# Minibinder design against a histidine kinase dimerization/phospho-acceptor domain-containing protein

The target was a histidine kinase dimerization/phospho-acceptor domain-containing protein from Gammaproteobacteria, possibly a single domain of it.

Target sequence: KLNPNTTRELTPLVSNLNRLVRSERERYDKYPTTLTDLTHSLKTPLAVMQSTLRSLRGENISVDEAEPVMLEQISRISQQIGYYLHRASMRSG

Starting binder sequence: MKKKDYEDLIEKLKKAIIKIKKKMYNILKIIINIKSHHDPDDPDDEDLDEIEEVIRKMAEAIDRLHKDIGDDDDDDDDDLFEIFFRKR

Computed backbone of the complex, before any changes:
Amino acid sequence: KLNPNTTRELTPLVSNLNRLVRSERERYDKYPTTLTDLTHSLKTPLAVMQSTLRSLRGENISVDEAEPVMLEQISRISQQIGYYLHRASMRSG
Amino acid sequence: MKKKDYEDLIEKLKKAIIKIKKKMYNILKIIINIKSHHDPDDPDDEDLDEIEEVIRKMAEAIDRLHKDIGDDDDDDDDDLFEIFFRKR
């Protein structure tokens, strides 16, 4: 609780300190969330790849049909890794 | 030392990502080999087993990274890797 006359110079300083503390907390919280999002995002294309392999093993599809699905999932994994690495770098700045 | 802990986690993430990318290339190489050596209609079970093993190792690498980030079982998002492996 601060006197308005004494706080005219202190108010910007206190506000800046509170903003810095909140900014550090937000950065800290973002790293674990970003990595968790990445690991969840990678699980889906892996599941598609295994489902595709199961279909190939059961002869429901041919190798020619499985290849583009595998390539697509590999591309999705690569894009997701790049996106989350870029996001972590930019948002911490 | 919190800053050092985060740098350690990032380094582990980079290593896991590199391993995952190498395994993705291995899957593509196996598929290309199947297409060049076999009838597309009858791939060898050994080649399919090799692809399955690479996928399993990718899943293990991701699961290990998840543990390194933080062991939080209570979020319950049903571990897709366990569902994936249990075959029910």

All structures and effects on binding described here were computed, reflecting how a prediction model judged the interface, and none was measured.

## Step 1: L80->Y

The binder edit L80->Y was expected to make no real difference. Leucine, on the binder's third helix, had rested against target K43, whereas the larger, more polar tyrosine found no lasting partner. That this cost nothing suggested the leucine contact contributed little. The starting sequence remained the working design.

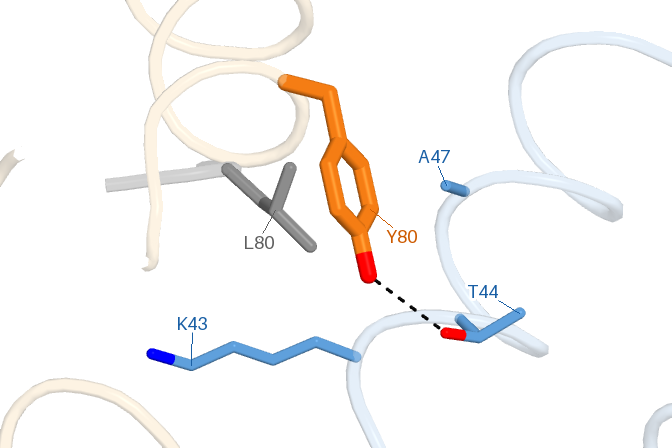
L80->Y near target K43, T44 and A47, with the old binder overlaid on the new pose, the old side chain in gray, the new one in orange and target residues in blue. Here and below, any dashes link polar atoms that lie close in one sampled model; the text follows the consensus of the predictions, so the two can differ.

## Step 2: K23->N and I27->T

Two edits in the binder's first helix, K23->N and I27->T, were together favored by the calculation. Position 23 made no consistent contact with the target as either lysine or asparagine. At position 27, isoleucine had leaned on target M49, and the smaller threonine met target I74 instead, while binder I17 lost touch with target L85.

Threonine keeps a branched shape and a methyl group for packing, and its smaller size may have let the helix settle differently. The benefit could not be assigned to either edit alone. Both entered the working design.

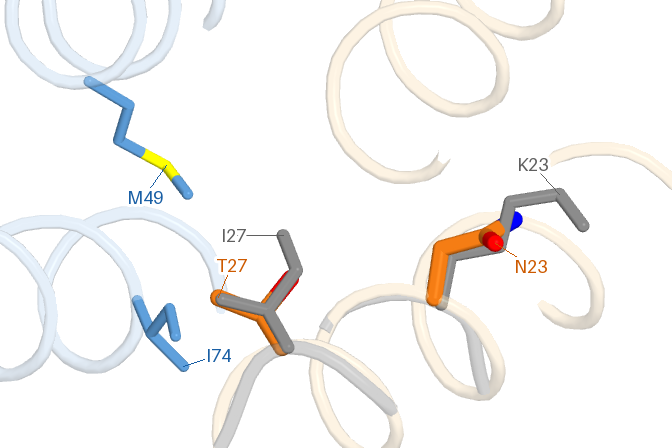
I27->T and K23->N with target M49 and I74, the old binder overlaid on the new pose.

## Step 3: Y6->N

Y6->N, near the start of the binder's first helix, was expected to hurt. Tyrosine had lain against target E24, Y28 and Y31 and formed a hydrogen bond to the backbone of target Y28. Asparagine reached only target Y31, although binder I17 regained target L85. A short amide probably could not replace a broad ring among the target's tyrosines. The working design kept Y6.

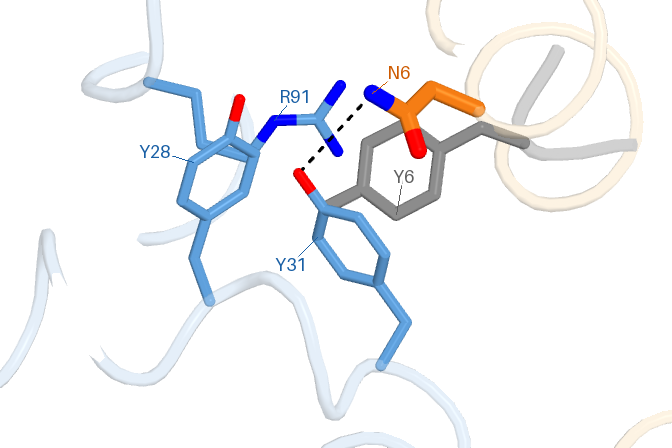
Y6->N with target Y28, Y31 and R91, the old binder superposed on the new pose.

## Step 4: I62->V

The calculation favored I62->V in the binder's second helix. Isoleucine had contacted target T39, L42 and L46; valine held on to T39 and L42 but fell short of L46 in this model. Valine is similarly branched and hydrophobic but one carbon smaller, so it may have fitted more comfortably against the target helix. The contacts alone did not explain the gain. V62 was carried forward.

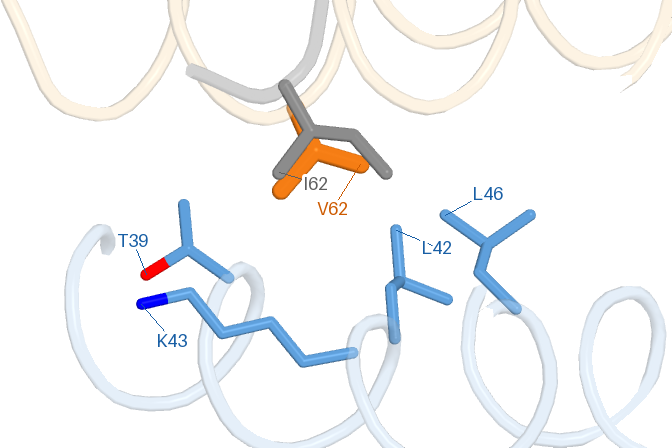
I62->V beside target T39, L42, K43 and L46.

## Step 5: Y6->L

Y6->L was disfavored by the calculation. In the working design's model, binder Y6 sat against target Y31, and leucine touched both target Y28 and Y31, so lost contacts did not account for the result. Taken with the asparagine variant, this suggested that the site preferred tyrosine's flat ring, and perhaps its hydroxyl, over simple hydrophobic bulk. The edit was dropped.

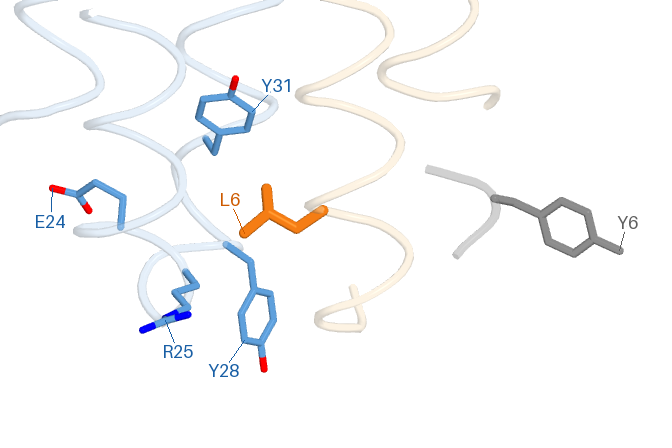
Y6->L with target E24, R25, Y28 and Y31, the old binder overlaid on the new pose.

## Step 6: Y6->W and D49->Q

Combining Y6->W with D49->Q was expected to hurt badly. Beforehand, binder Y6 had contacted target Y31, and binder D49, in the second helix, had formed a salt bridge with target R57. The variant could not be placed reliably on the target, so its contacts were unknown.

Tryptophan may have been too bulky, and neutral glutamine could not supply the charge that paired with arginine. Either edit, or both, could have been responsible, and neither was kept.

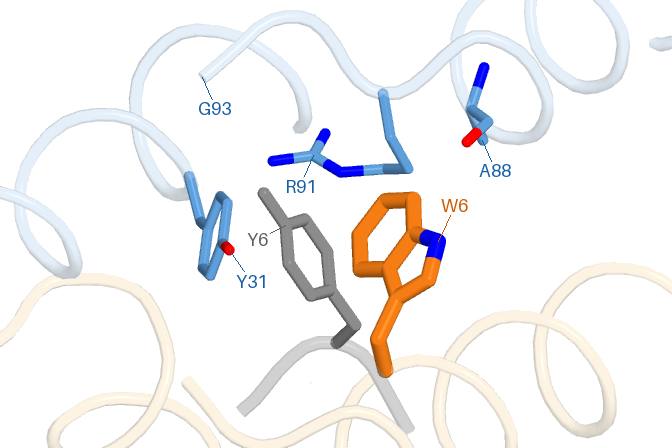
Y6->W with target Y31, A88, R91 and G93, the variant overlaid on the earlier design's pose.

## Step 7: L28->E and M58->F

The calculation strongly disfavored the pair L28->E and M58->F. Binder L28, in the first helix, had nestled against target L71 and I74, and binder M58, in the second, against target L46 and M49. No trustworthy arrangement of the complex emerged after the edits.

Glutamate brought a charge to a hydrophobic patch, while phenylalanine replaced a flexible chain with a rigid ring. Both were plausible causes, but they were not tested separately. The working design stayed as it was.

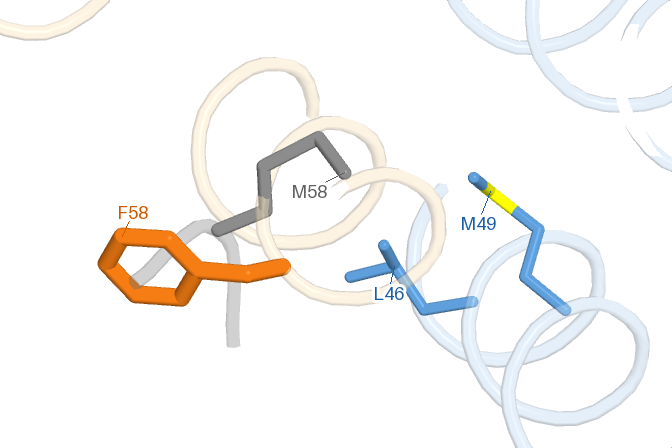
M58->F with target L46 and M49, the variant superposed on the earlier design's pose.

## Step 8: F81->M

F81->M, in the binder's third helix, was expected to help. Phenylalanine had touched target K43 and L46 in the starting design but no longer engaged the target consistently, and neither did methionine. With no contact to explain it, the gain may have been indirect, perhaps through the way this helix sat against the rest of the binder. M81 joined the working design.

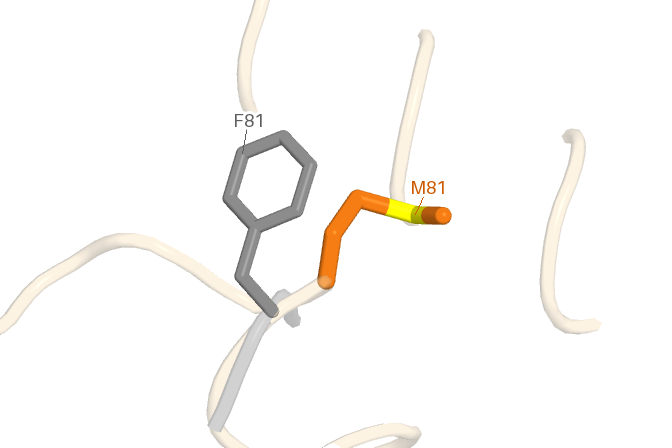
F81->M with the old binder overlaid on the new pose and no target residue near enough to be drawn.

## Step 9: I51->L

I51->L in the binder's second helix was favored by the calculation. Both side chains lay against target L53. Elsewhere, binder L9 picked up target P32, and a backbone hydrogen bond appeared between binder F84 and target R54.

Leucine is the same size as isoleucine but branches farther from the backbone and suits helices better, which may have improved the fit. The edit was adopted.

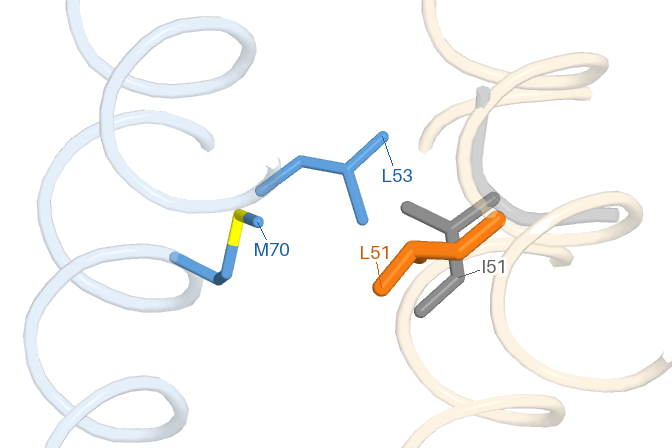
I51->L beside target L53 and M70.

## Step 10: H66->E

The calculation was essentially indifferent to H66->E in the binder's second helix. Histidine had hydrogen-bonded to target T39 and rested on target T39 and H40. Glutamate still touched T39 and formed a salt bridge with target K43.

Binder I55 gained target M70, but binder L80 lost target K43 and binder F84 lost its packing with target A47 and Q50. The gains and losses may have cancelled. H66 stayed in the working design.

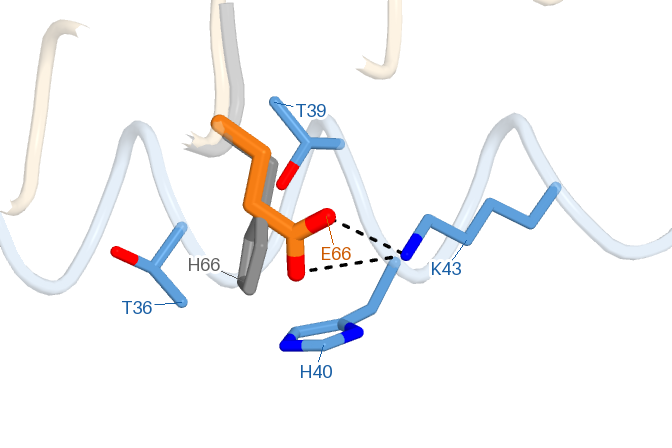
H66->E among target T36, T39, H40 and K43.

## Step 11: L80->F

L80->F was expected neither to help nor to hurt. Like leucine, phenylalanine at this binder position lay against target K43, while binder L9 slipped away from target P32. Leucine, tyrosine and phenylalanine had all fared alike here, suggesting that an aromatic ring offered no advantage. L80 was retained.

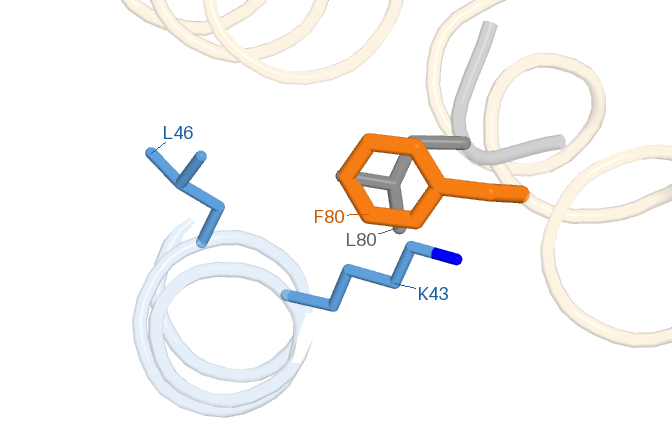
L80->F next to target K43 and L46.

## Step 12: I32->K

With I32->K in the binder's first helix, predicted binding was about unchanged. Isoleucine had touched K1 and L2 at the target's N-terminus, whereas lysine made no lasting contact, and binder L9 again lost target P32. A chain end is often mobile, which may explain why packing against it counted for little. The working design kept I32.

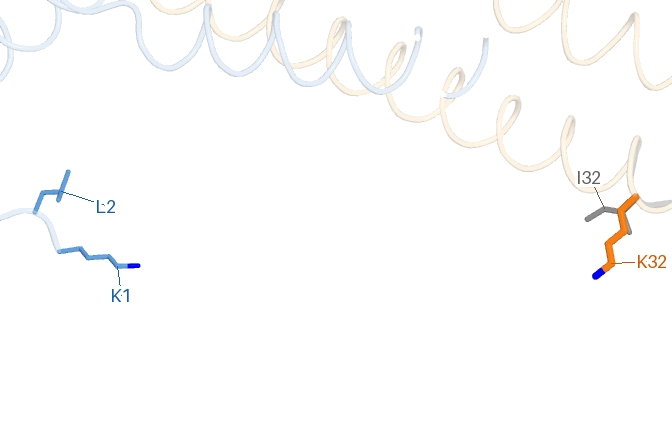
I32->K near target K1 and L2.

## Step 13: M24->L and I69->A

Together, M24->L and I69->A were expected to hurt. Binder M24, in the first helix, had reached among target L10, I74, I77 and S78; leucine retained only I74 and I77. Binder I69, in the second helix, had covered target P32 and L35; alanine reached only L35.

Other packing also disappeared: binder L28 with target L71, binder I55 with target L53, and binder M58 with target M49. Shortening both side chains probably loosened the hydrophobic interface, though their separate effects were unknown. Neither edit was carried forward.

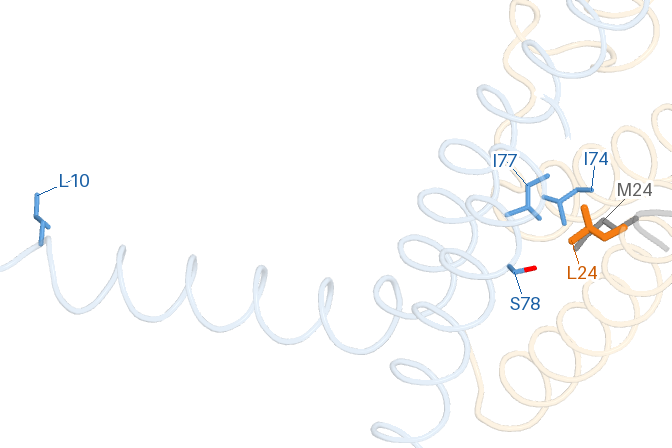
M24->L among target L10, I74, I77 and S78.

## Step 14: D42->N

D42->N, in the loop between the binder's first two helices, left the predicted interaction much as it was. Aspartate had sat near the similarly charged target E59, which neutral asparagine only grazed. The backbone hydrogen bond between binder F84 and target R54 was lost. Repulsion between exposed loops may have been too weak to matter, and D42 remained.

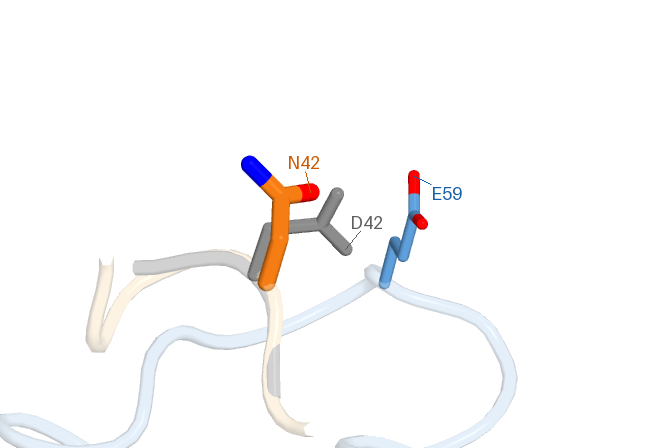
D42->N near target E59.

## Step 15: K29->M

K29->M in the binder's first helix was neither favored nor disfavored by the calculation. Lysine had just brushed target L2, and methionine found no regular partner, so the added hydrophobic surface apparently went unused. The contacts of binder L9 with target P32 and binder F84 with target R54 vanished, evidently at little cost. The edit was not adopted.

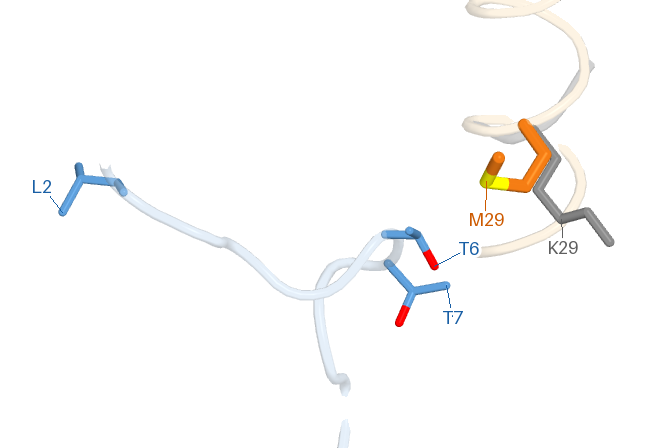
K29->M near target L2, T6 and T7.

## Step 16: M24->W

M24->W was expected to hurt severely. Where binder M24 had fitted among target L10, I74, I77 and S78, tryptophan touched only I74. Binder I55 gained target M70, while binder L9 lost target P32 and binder F84 lost its hydrogen bond to target R54.

The wide, rigid ring probably could not enter the space that methionine filled. Along with the leucine variant's reduced contacts, this pointed to a need for a long, slim, flexible side chain. M24 was kept.

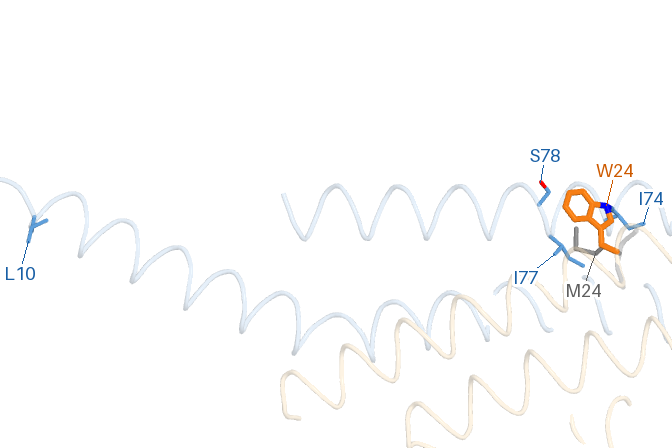
M24->W with target L10, I74, I77 and S78.

## The final design

The best design was the one reached in step 9, carrying K23->N, I27->T, I51->L, I62->V and F81->M. The calculation favored it by a wide margin over the start and modelled its interface with confidence.

Final binder sequence: MKKKDYEDLIEKLKKAIIKIKKNMYNTLKIIINIKSHHDPDDPDDEDLDELEEVIRKMAEAVDRLHKDIGDDDDDDDDDLMEIFFRKR

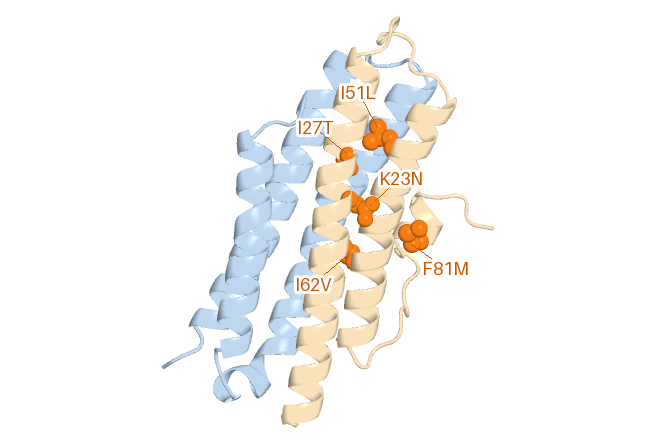
The whole final complex, with the target in pale blue, the binder in pale orange and side chains that differ from the start as orange spheres.

## What this target wants from a binder

The predictions favored a long hydrophobic face fitted closely to the target's helices. On the binder's first helix, they preferred tyrosine at position 6 against target Y28 and Y31, and flexible methionine at 24 among target L10, I74, I77 and S78. The best model also placed binder T27 and L28 on target I74. On the second helix, the predictions favored leucine at 51 against target L53 and compact valine at 62 beside target T39 and L42. Binder M58 and I69 extended this face, though neither was tested alone.

Salt bridges accompanied the packing in the best model: binder K35 with target D64 and E67, binder D49 and E52 with target R57, and binder D78 with target K43. Their individual worth was not established. Binder positions 29, 32, 42, 66 and 80 tolerated the edits tried, without a predicted gain, while methionine was preferred at 81 despite making no direct contact.

The calculation argued against asparagine or leucine at binder position 6, and strongly against tryptophan at 24. Paired edits gave less specific warnings against shrinking 24 and 69, enlarging 6 while neutralizing 49, and charging 28 while placing a ring at 58. Overall, it favored modest adjustments of shape over added bulk.